The starting design was an antibody Fv modelled against the chi subunit of DNA polymerase III from an unclassified betaproteobacterium. It sat across a mostly helical patch, with the light chain (LC) supplying most of the contacts and the heavy chain (HC) holding one side.

Target sequence: MTRVDFYFNVSNQLSFACRLIRKVYYDSTINCWEPMLVFCSDKNKLNDFNELLYSFSSLDFLPHIEIGDQLEGKTPIILSQNPWIPVLPRRAKLLLNLDNKICQSFCSFDRVVELVGNMETEKLPAREKFVFYKNRGFEIHNHDIHGKA

Starting design: VH: DVQLQESGPSLVKPSQTLSLTCSVTGDSITRGRWSWIRKFPGNRLEYMGYVKSNGSTSYNPSLKSRISITRDTSKNQYYLDLNSVTTEDTATYYCANIHKGYWGQGTLVTVSA VL: DIVLTQSPATLSVTPGNSVSLSCRASQSNYGLLHWYQQKSHESPRLLIKAVEIRVSGIPSRFSGSGSGTDFTLSINSVETEDFGMYFCQQFRSSLLTFGGGTKLEIK

Backbone model:
Amino acid sequence: MTRVDFYFNVSNQLSFACRLIRKVYYDSTINCWEPMLVFCSDKNKLNDFNELLYSFSSLDFLPHIEIGDQLEGKTPIILSQNPWIPVLPRRAKLLLNLDNKICQSFCSFDRVVELVGNMETEKLPAREKFVFYKNRGFEIHNHDIHGKA
Amino acid sequence: DVQLQESGPSLVKPSQTLSLTCSVTGDSITRGRWSWIRKFPGNRLEYMGYVKSNGSTSYNPSLKSRISITRDTSKNQYYLDLNSVTTEDTATYYCANIHKGYWGQGTLVTVSA
Amino acid sequence: DIVLTQSPATLSVTPGNSVSLSCRASQSNYGLLHWYQQKSHESPRLLIKAVEIRVSGIPSRFSGSGSGTDFTLSINSVETEDFGMYFCQQFRSSLLTFGGGTKLEIK
């Protein structure tokens, strides 16, 4: 059953996302059999995130690809603009949603992460996502990161 | 250690093409984004463009008609060509990987008759 | 185009005192903002990436904060080596722009 984690008061979405991915990558031995996926339908925003993720890793061992650039089971982090994700070799560990809308394949993941900032333009889409998950009976965990880096 | 080094002429005549080379050691230009930035008299910095891992480029719209950034991965070098220069193109030119904080030492190019 | 407005243009400070340098963006940028230092006759030096992440080797007296459109570089207990130019830089949608800079000088 997919678990949904909402992080509230995320003041800098993409830098927080990079820190989250790095933490998840290092907290466990992640391999290509249990990948993480980052979804964003906005190509420019996903490109900005890709660029930040590259620069964030001073050791260059946060390997990542865009979906469709398949490597022979060697890539633990996958970036996708497509809400309809091909069947992965195994059930994916984590979906990080950088988009304003629900990733349609979210049920294929053990865990979905939603990030909510402080701007008014972020609140309504986040509310709609929260209601969507709640009305469908998914387990939702809320994390207030106010004052946390 | 990653090092970037600009090379090319220090003086270019108006209407000619300014051509610079960035030589990169300690990292591969096949990964990331490799940029040209210039600093005008008066300390204004201007992003010019980059080439990224798959060879595609992006340019500052104000320069789009005059700029070309290319690379030679076998030499681990990338290049700036700025066409039809004027005296307003006089600046210190840097090659850089902005997000990693790698910068060359800069080369002053003067455009003068 | 995202315009970055830095203030003040010049900031005079006595070594040992603390300062804050402001950078305001014309649009929100998701935290896609870096801070650079440039001393006379040197290349820019990356201090802070992504608003608040201090680069390895940068002294802990430097810190970054902010969100949305308002960002701050703070220097606690300014040292004589800190004098020079400071630039903010953003890269939303691959549109890389720099602020006009703040000159930090001895009072």

Every structure and outcome here came from computer prediction, and none was measured at the bench. Antibody residues are marked HC or LC and numbered sequentially along each chain, while unmarked residues belong to the target.

LC Tyr30 lay against Leu14 and Lys45, LC Glu52 formed a salt bridge with Arg19, and the backbone of LC Ser93 and Ser94 hydrogen-bonded to Asp48. HC Arg33 paired with Glu51, and HC Lys100 rested on Tyr54. This was the first parent sequence, the one to which replacements were made until something outranked it.

The first design, HC G32L+H99N with LC F91R+S93D, ranked far worse. It could not be placed reliably on the target, so only the old contacts offered clues. HC His99 had leaned on Glu51 and Ser55, and an aspartate at LC 93 may have been repelled by nearby Asp48.

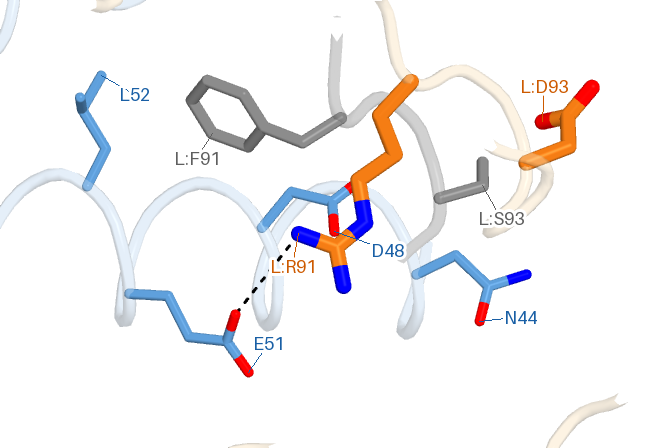
LC F91R+S93D near Asn44, Asp48, Glu51 and Leu52, with old side chains in gray, new ones in orange and target residues in blue. Each close-up shows one of several predicted models, with close polar atoms joined by dashes; the description keeps to bonds found in a majority of the models.

HC R33Y+K100W with LC G31Q was predicted to destabilize the complex severely, leaving no dependable binding mode. Tyrosine could not keep the salt bridge to Glu51, and tryptophan was a bulky substitute for a lysine that had hydrogen-bonded to the Ser57 backbone.

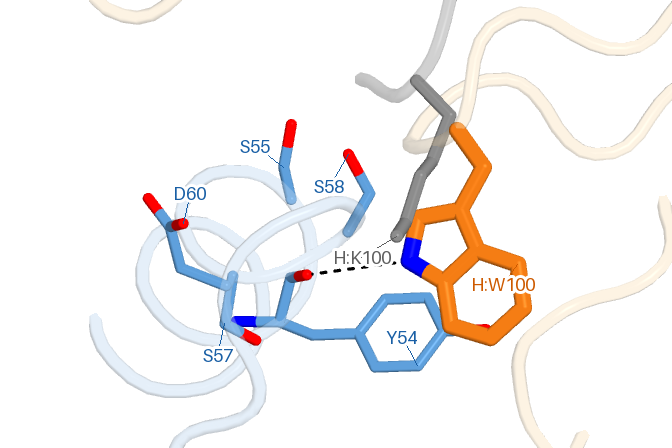
HC K100W beside Tyr54, Ser57 and Ser58.

Combining HC H99N with LC G31P+L32I+V51F also ranked much worse, with an uncertain pose. LC Leu32 had touched Leu14 and Asp48, and LC Val51 had met Asn12. Proline in place of a flexible glycine may have distorted the first LC loop.

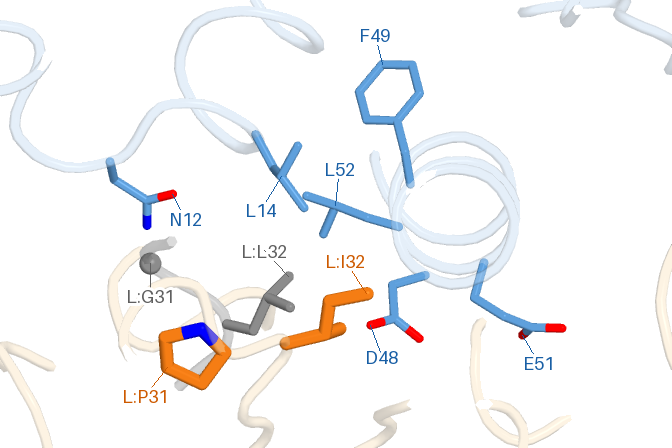
LC G31P+L32I near Asn12, Leu14 and Asp48.

HC R31I+H99Y+K100D with LC Y30G ranked far below the parent sequence and found no settled position. Glycine removed the ring that had covered Leu14 and Lys45, while aspartate reversed the charge at HC 100. Either could have been costly.

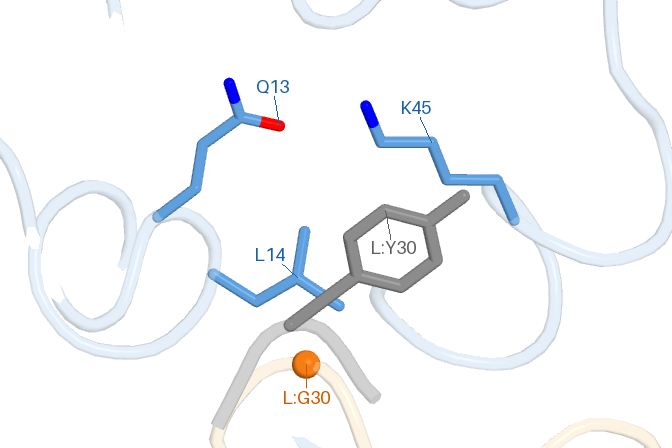
LC Y30G beside Gln13, Leu14 and Lys45.

For HC N54S with LC G31D+S93N+S94G, the prediction was strong destabilization and no trustworthy pose. The old contacts did not explain this well, since both LC serines had bonded to Asp48 through backbone atoms that the new residues retained.

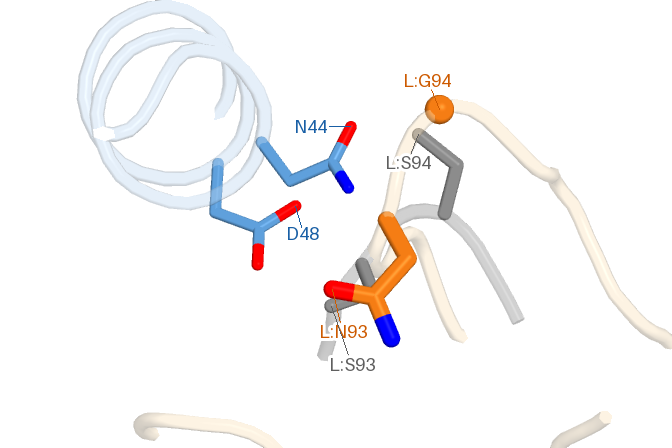
LC S93N+S94G near Asn44 and Asp48.

LC Y30N+V51L+R92Y ranked far worse, again without a reliable placement. Asparagine probably covered less of Leu14 and Lys45 than the tyrosine ring had, and a positive charge at the fringe of Asp48 disappeared with LC Arg92.

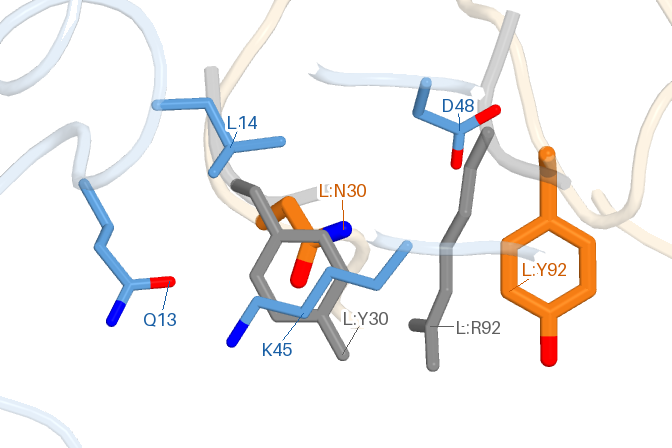
LC Y30N+R92Y near Leu14, Lys45 and Asp48.

HC N54D+S58N+K100I with LC S94G was predicted to destabilize the complex greatly, and its pose was unresolved. HC 54 and 58 had made no lasting target contact. A likelier cause was the isoleucine at HC 100, which had no polar tip to offer the Ser57 backbone.

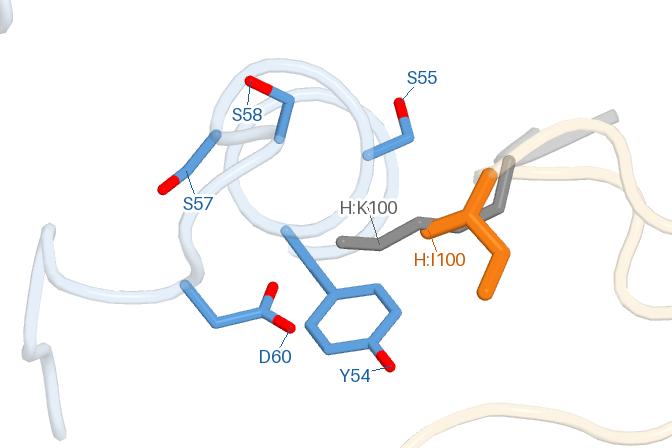
HC K100I beside Tyr54, Ser57 and Ser58.

HC R33F with LC L32N+K49L ranked better and became the parent sequence. HC Phe33 gave up the salt bridge but lay against both Glu51 and Tyr54. LC Asn32 traded the leucine's contact with Leu14 for one with Leu52, and hydrogen-bonded to the Asp48 backbone. At framework position LC 49, the lysine's bond to the Ser55 backbone gave way to leucine nestled against Ser55, Phe56 and Leu59, a plausible match for that largely nonpolar patch.

Elsewhere, HC Tyr50 gained a hydrogen bond to Glu51, HC His99 reached Tyr54 and bonded to Ser55 through its backbone, and LC Ser67 lost touch with Ser11. No single replacement could be credited with the gain.

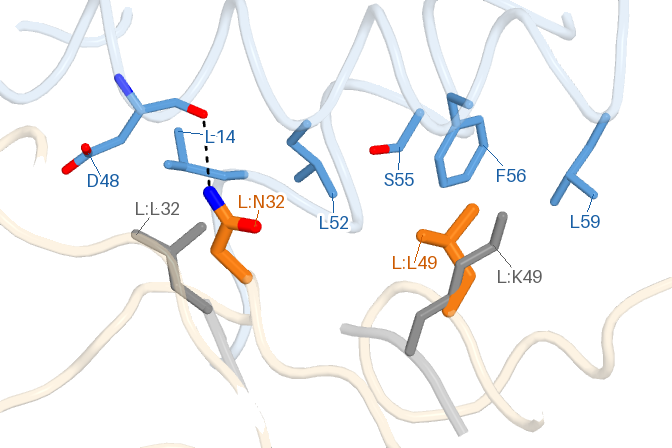
LC L32N+K49L among Asp48, Leu52, Ser55, Phe56 and Leu59.

LC N32D+R92H+S94M ranked much worse than this new parent and yielded no credible pose. Aspartate could not donate the hydrogen bond that LC Asn32 had made to the Asp48 backbone. Methionine likewise lacked the hydroxyl of LC Ser94, which by now bonded to Asn44 and Asn47.

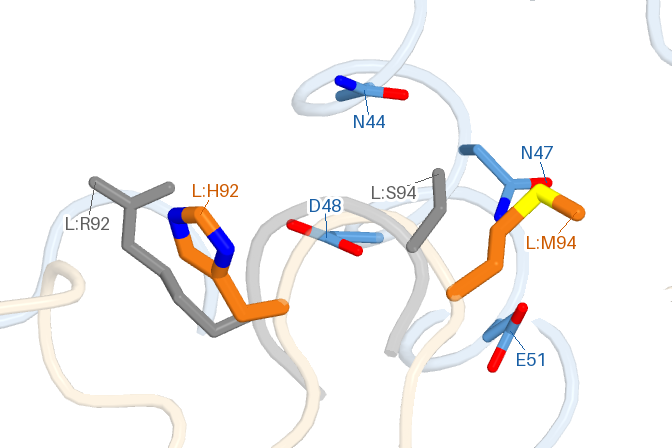
LC R92H+S94M near Asn44, Asn47 and Asp48.

HC S58N with LC I53V+F91H+S94Q was predicted to stabilize the complex, and all four replacements were carried forward. LC His91 hydrogen-bonded to Glu51, which phenylalanine had simply rested against. LC Gln94 kept the backbone bond to Asp48, exchanged the serine's bonds to Asn44 and Asn47 for packing, and added side-chain bonds to Asp48 and Glu51. Such neutral donors seemed well suited to this acidic stretch. LC Val53 preserved the contact with Phe56, and HC Asn58 stayed off the interface.

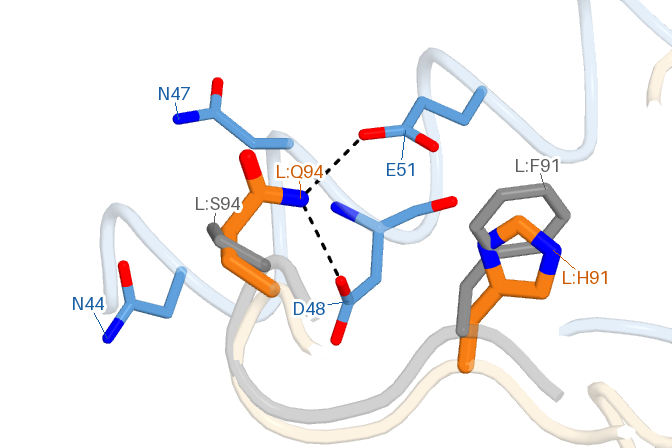
LC F91H+S94Q with Asn44, Asn47, Asp48 and Glu51.

HC F33P+N97R with LC G31F+L49N ranked far worse and could not be positioned with confidence. It removed the ring facing Tyr54 and put a polar residue against Phe56 and Leu59. Phenylalanine may also have crowded Asn12 and Ser15, which LC Gly31 had only grazed.

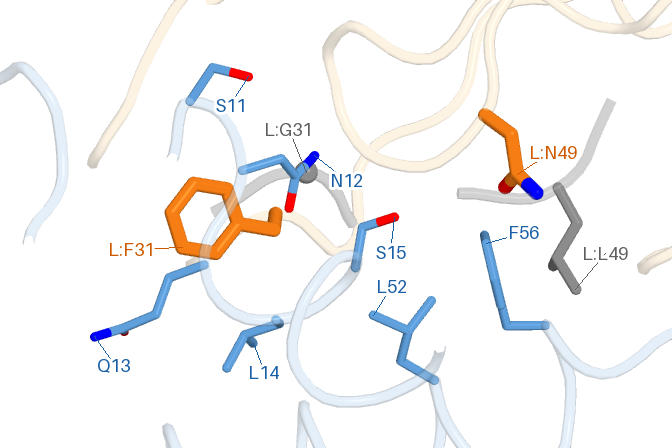
LC G31F+L49N near Asn12, Ser15 and Phe56.

With HC K100R and LC L49G+A50V+Q94S, the complex was predicted to be much less stable, and the pose became unclear. Glycine took away the leucine's nonpolar contacts, and returning LC 94 to serine probably forfeited its reach to Glu51. Valine may have been too large where LC Ala50 had sat against Ser15 and Phe56.

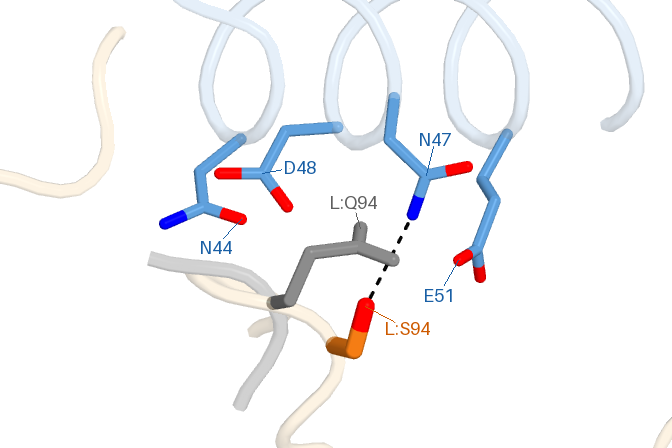
LC Q94S beside Asn44, Asn47, Asp48 and Glu51.

HC K100P with LC Y30E+L49I+S56H ranked far lower, with no convincing placement. Proline would stiffen the third HC loop where lysine had met Tyr54 and Ser58. Glutamate offered a charge where the LC Tyr30 ring had covered Gln13, Leu14 and Lys45.

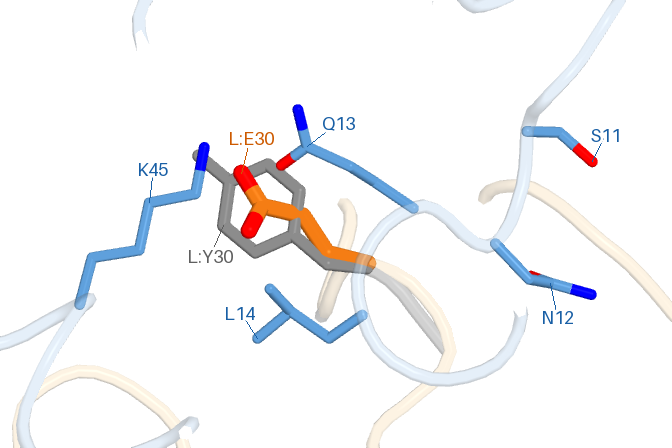
LC Y30E near Gln13, Leu14 and Lys45.

HC S53P with LC Y30F+V55E+S93N ranked better and took over as the parent sequence. LC Phe30 kept the tyrosine's packing and its backbone bonds to Gln13, Leu14 and Ser15, suggesting that the hydroxyl was dispensable. LC Asn93 retained the backbone bond to Asp48 and added a hydrogen bond to Asn44. That same replacement had appeared in a poorly ranked design, so its context evidently mattered. Neither HC Pro53 nor LC Glu55 made steady contact with the target.

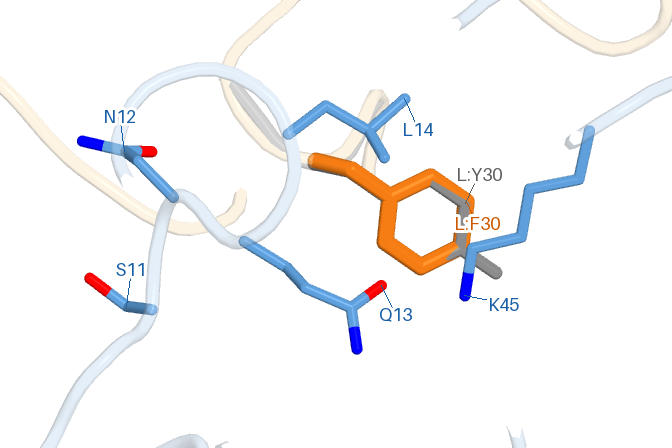
LC Y30F beside Gln13, Leu14 and Lys45.

HC F33L with LC F30I+E52R was predicted to destabilize the complex sharply and gave no reliable pose. Aliphatic side chains displaced the rings facing Tyr54 and Leu14. Meanwhile, the salt bridge from LC 52 to Arg19 became a probable clash of positive charges.

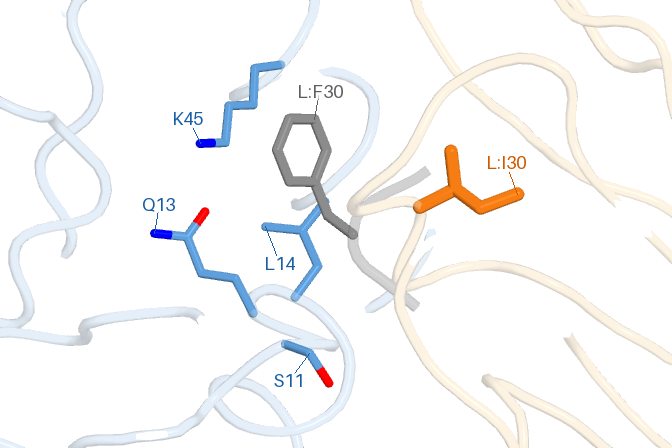
LC F30I near Gln13, Leu14 and Lys45.

HC F33Y+K52R with LC G31Q+A50Y ranked far worse, its position on the target uncertain. Tyrosine added only a hydroxyl to the HC ring against Glu51 and Tyr54. The larger changes were at LC 31 and 50, where small residues close to Ser15 became bulky ones that may not have fitted.

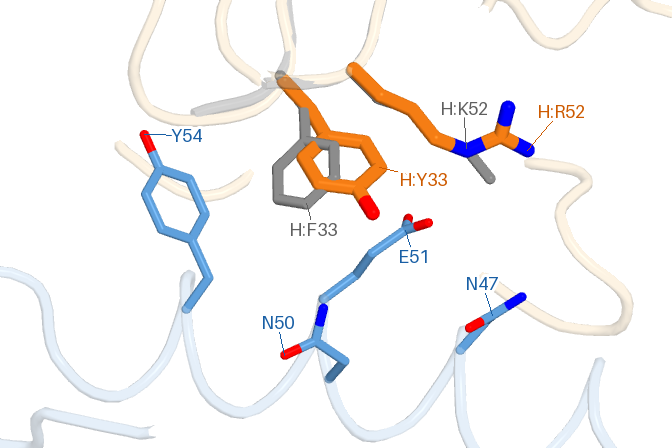
HC F33Y+K52R near Asn47, Glu51 and Tyr54.

The best design overall carried HC R33F+S53P+S58N and LC Y30F+L32N+K49L+I53V+V55E+F91H+S93N+S94Q. It ranked far better than the start, with a confidently predicted interface.

Final design: VH: DVQLQESGPSLVKPSQTLSLTCSVTGDSITRGFWSWIRKFPGNRLEYMGYVKPNGSTNYNPSLKSRISITRDTSKNQYYLDLNSVTTEDTATYYCANIHKGYWGQGTLVTVSA VL: DIVLTQSPATLSVTPGNSVSLSCRASQSNFGNLHWYQQKSHESPRLLILAVEVRESGIPSRFSGSGSGTDFTLSINSVETEDFGMYFCQQHRNQLLTFGGGTKLEIK

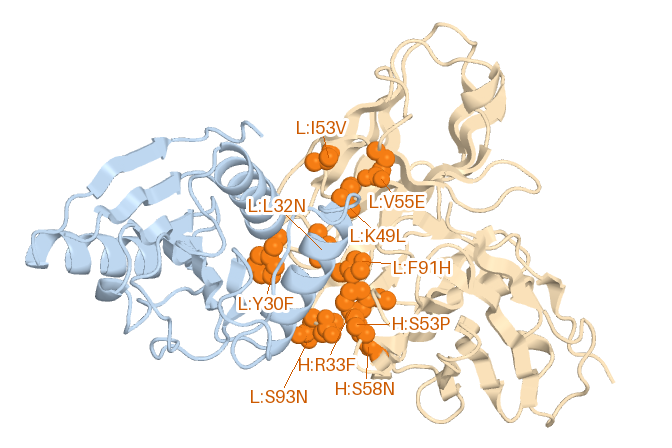
The whole final complex, with the target in pale blue, the binder in pale orange and side chains that differ from the start as orange spheres.

Because replacements always came in groups, the lessons for individual positions remained inferences. The predictions favored an aromatic ring at LC 30 against Leu14 and Lys45, phenylalanine at HC 33 against Glu51 and Tyr54, and leucine at LC 49 with valine or isoleucine at LC 53 around Phe56. Along the polar stretch from Asn44 to Glu51, they favored neutral hydrogen-bonding side chains: asparagine at LC 32 and 93, histidine at LC 91 and glutamine at LC 94.

They also favored keeping HC His99 and Lys100 by Tyr54, LC Glu52 opposite Arg19, and small residues at LC 31 and 50, since every design that altered one of these ranked far worse. The changes to avoid, by the same predictions, were new acidic residues near Asp48, a positive charge facing Arg19, added bulk near Ser15, and loss of the ring at LC 30 or HC 33.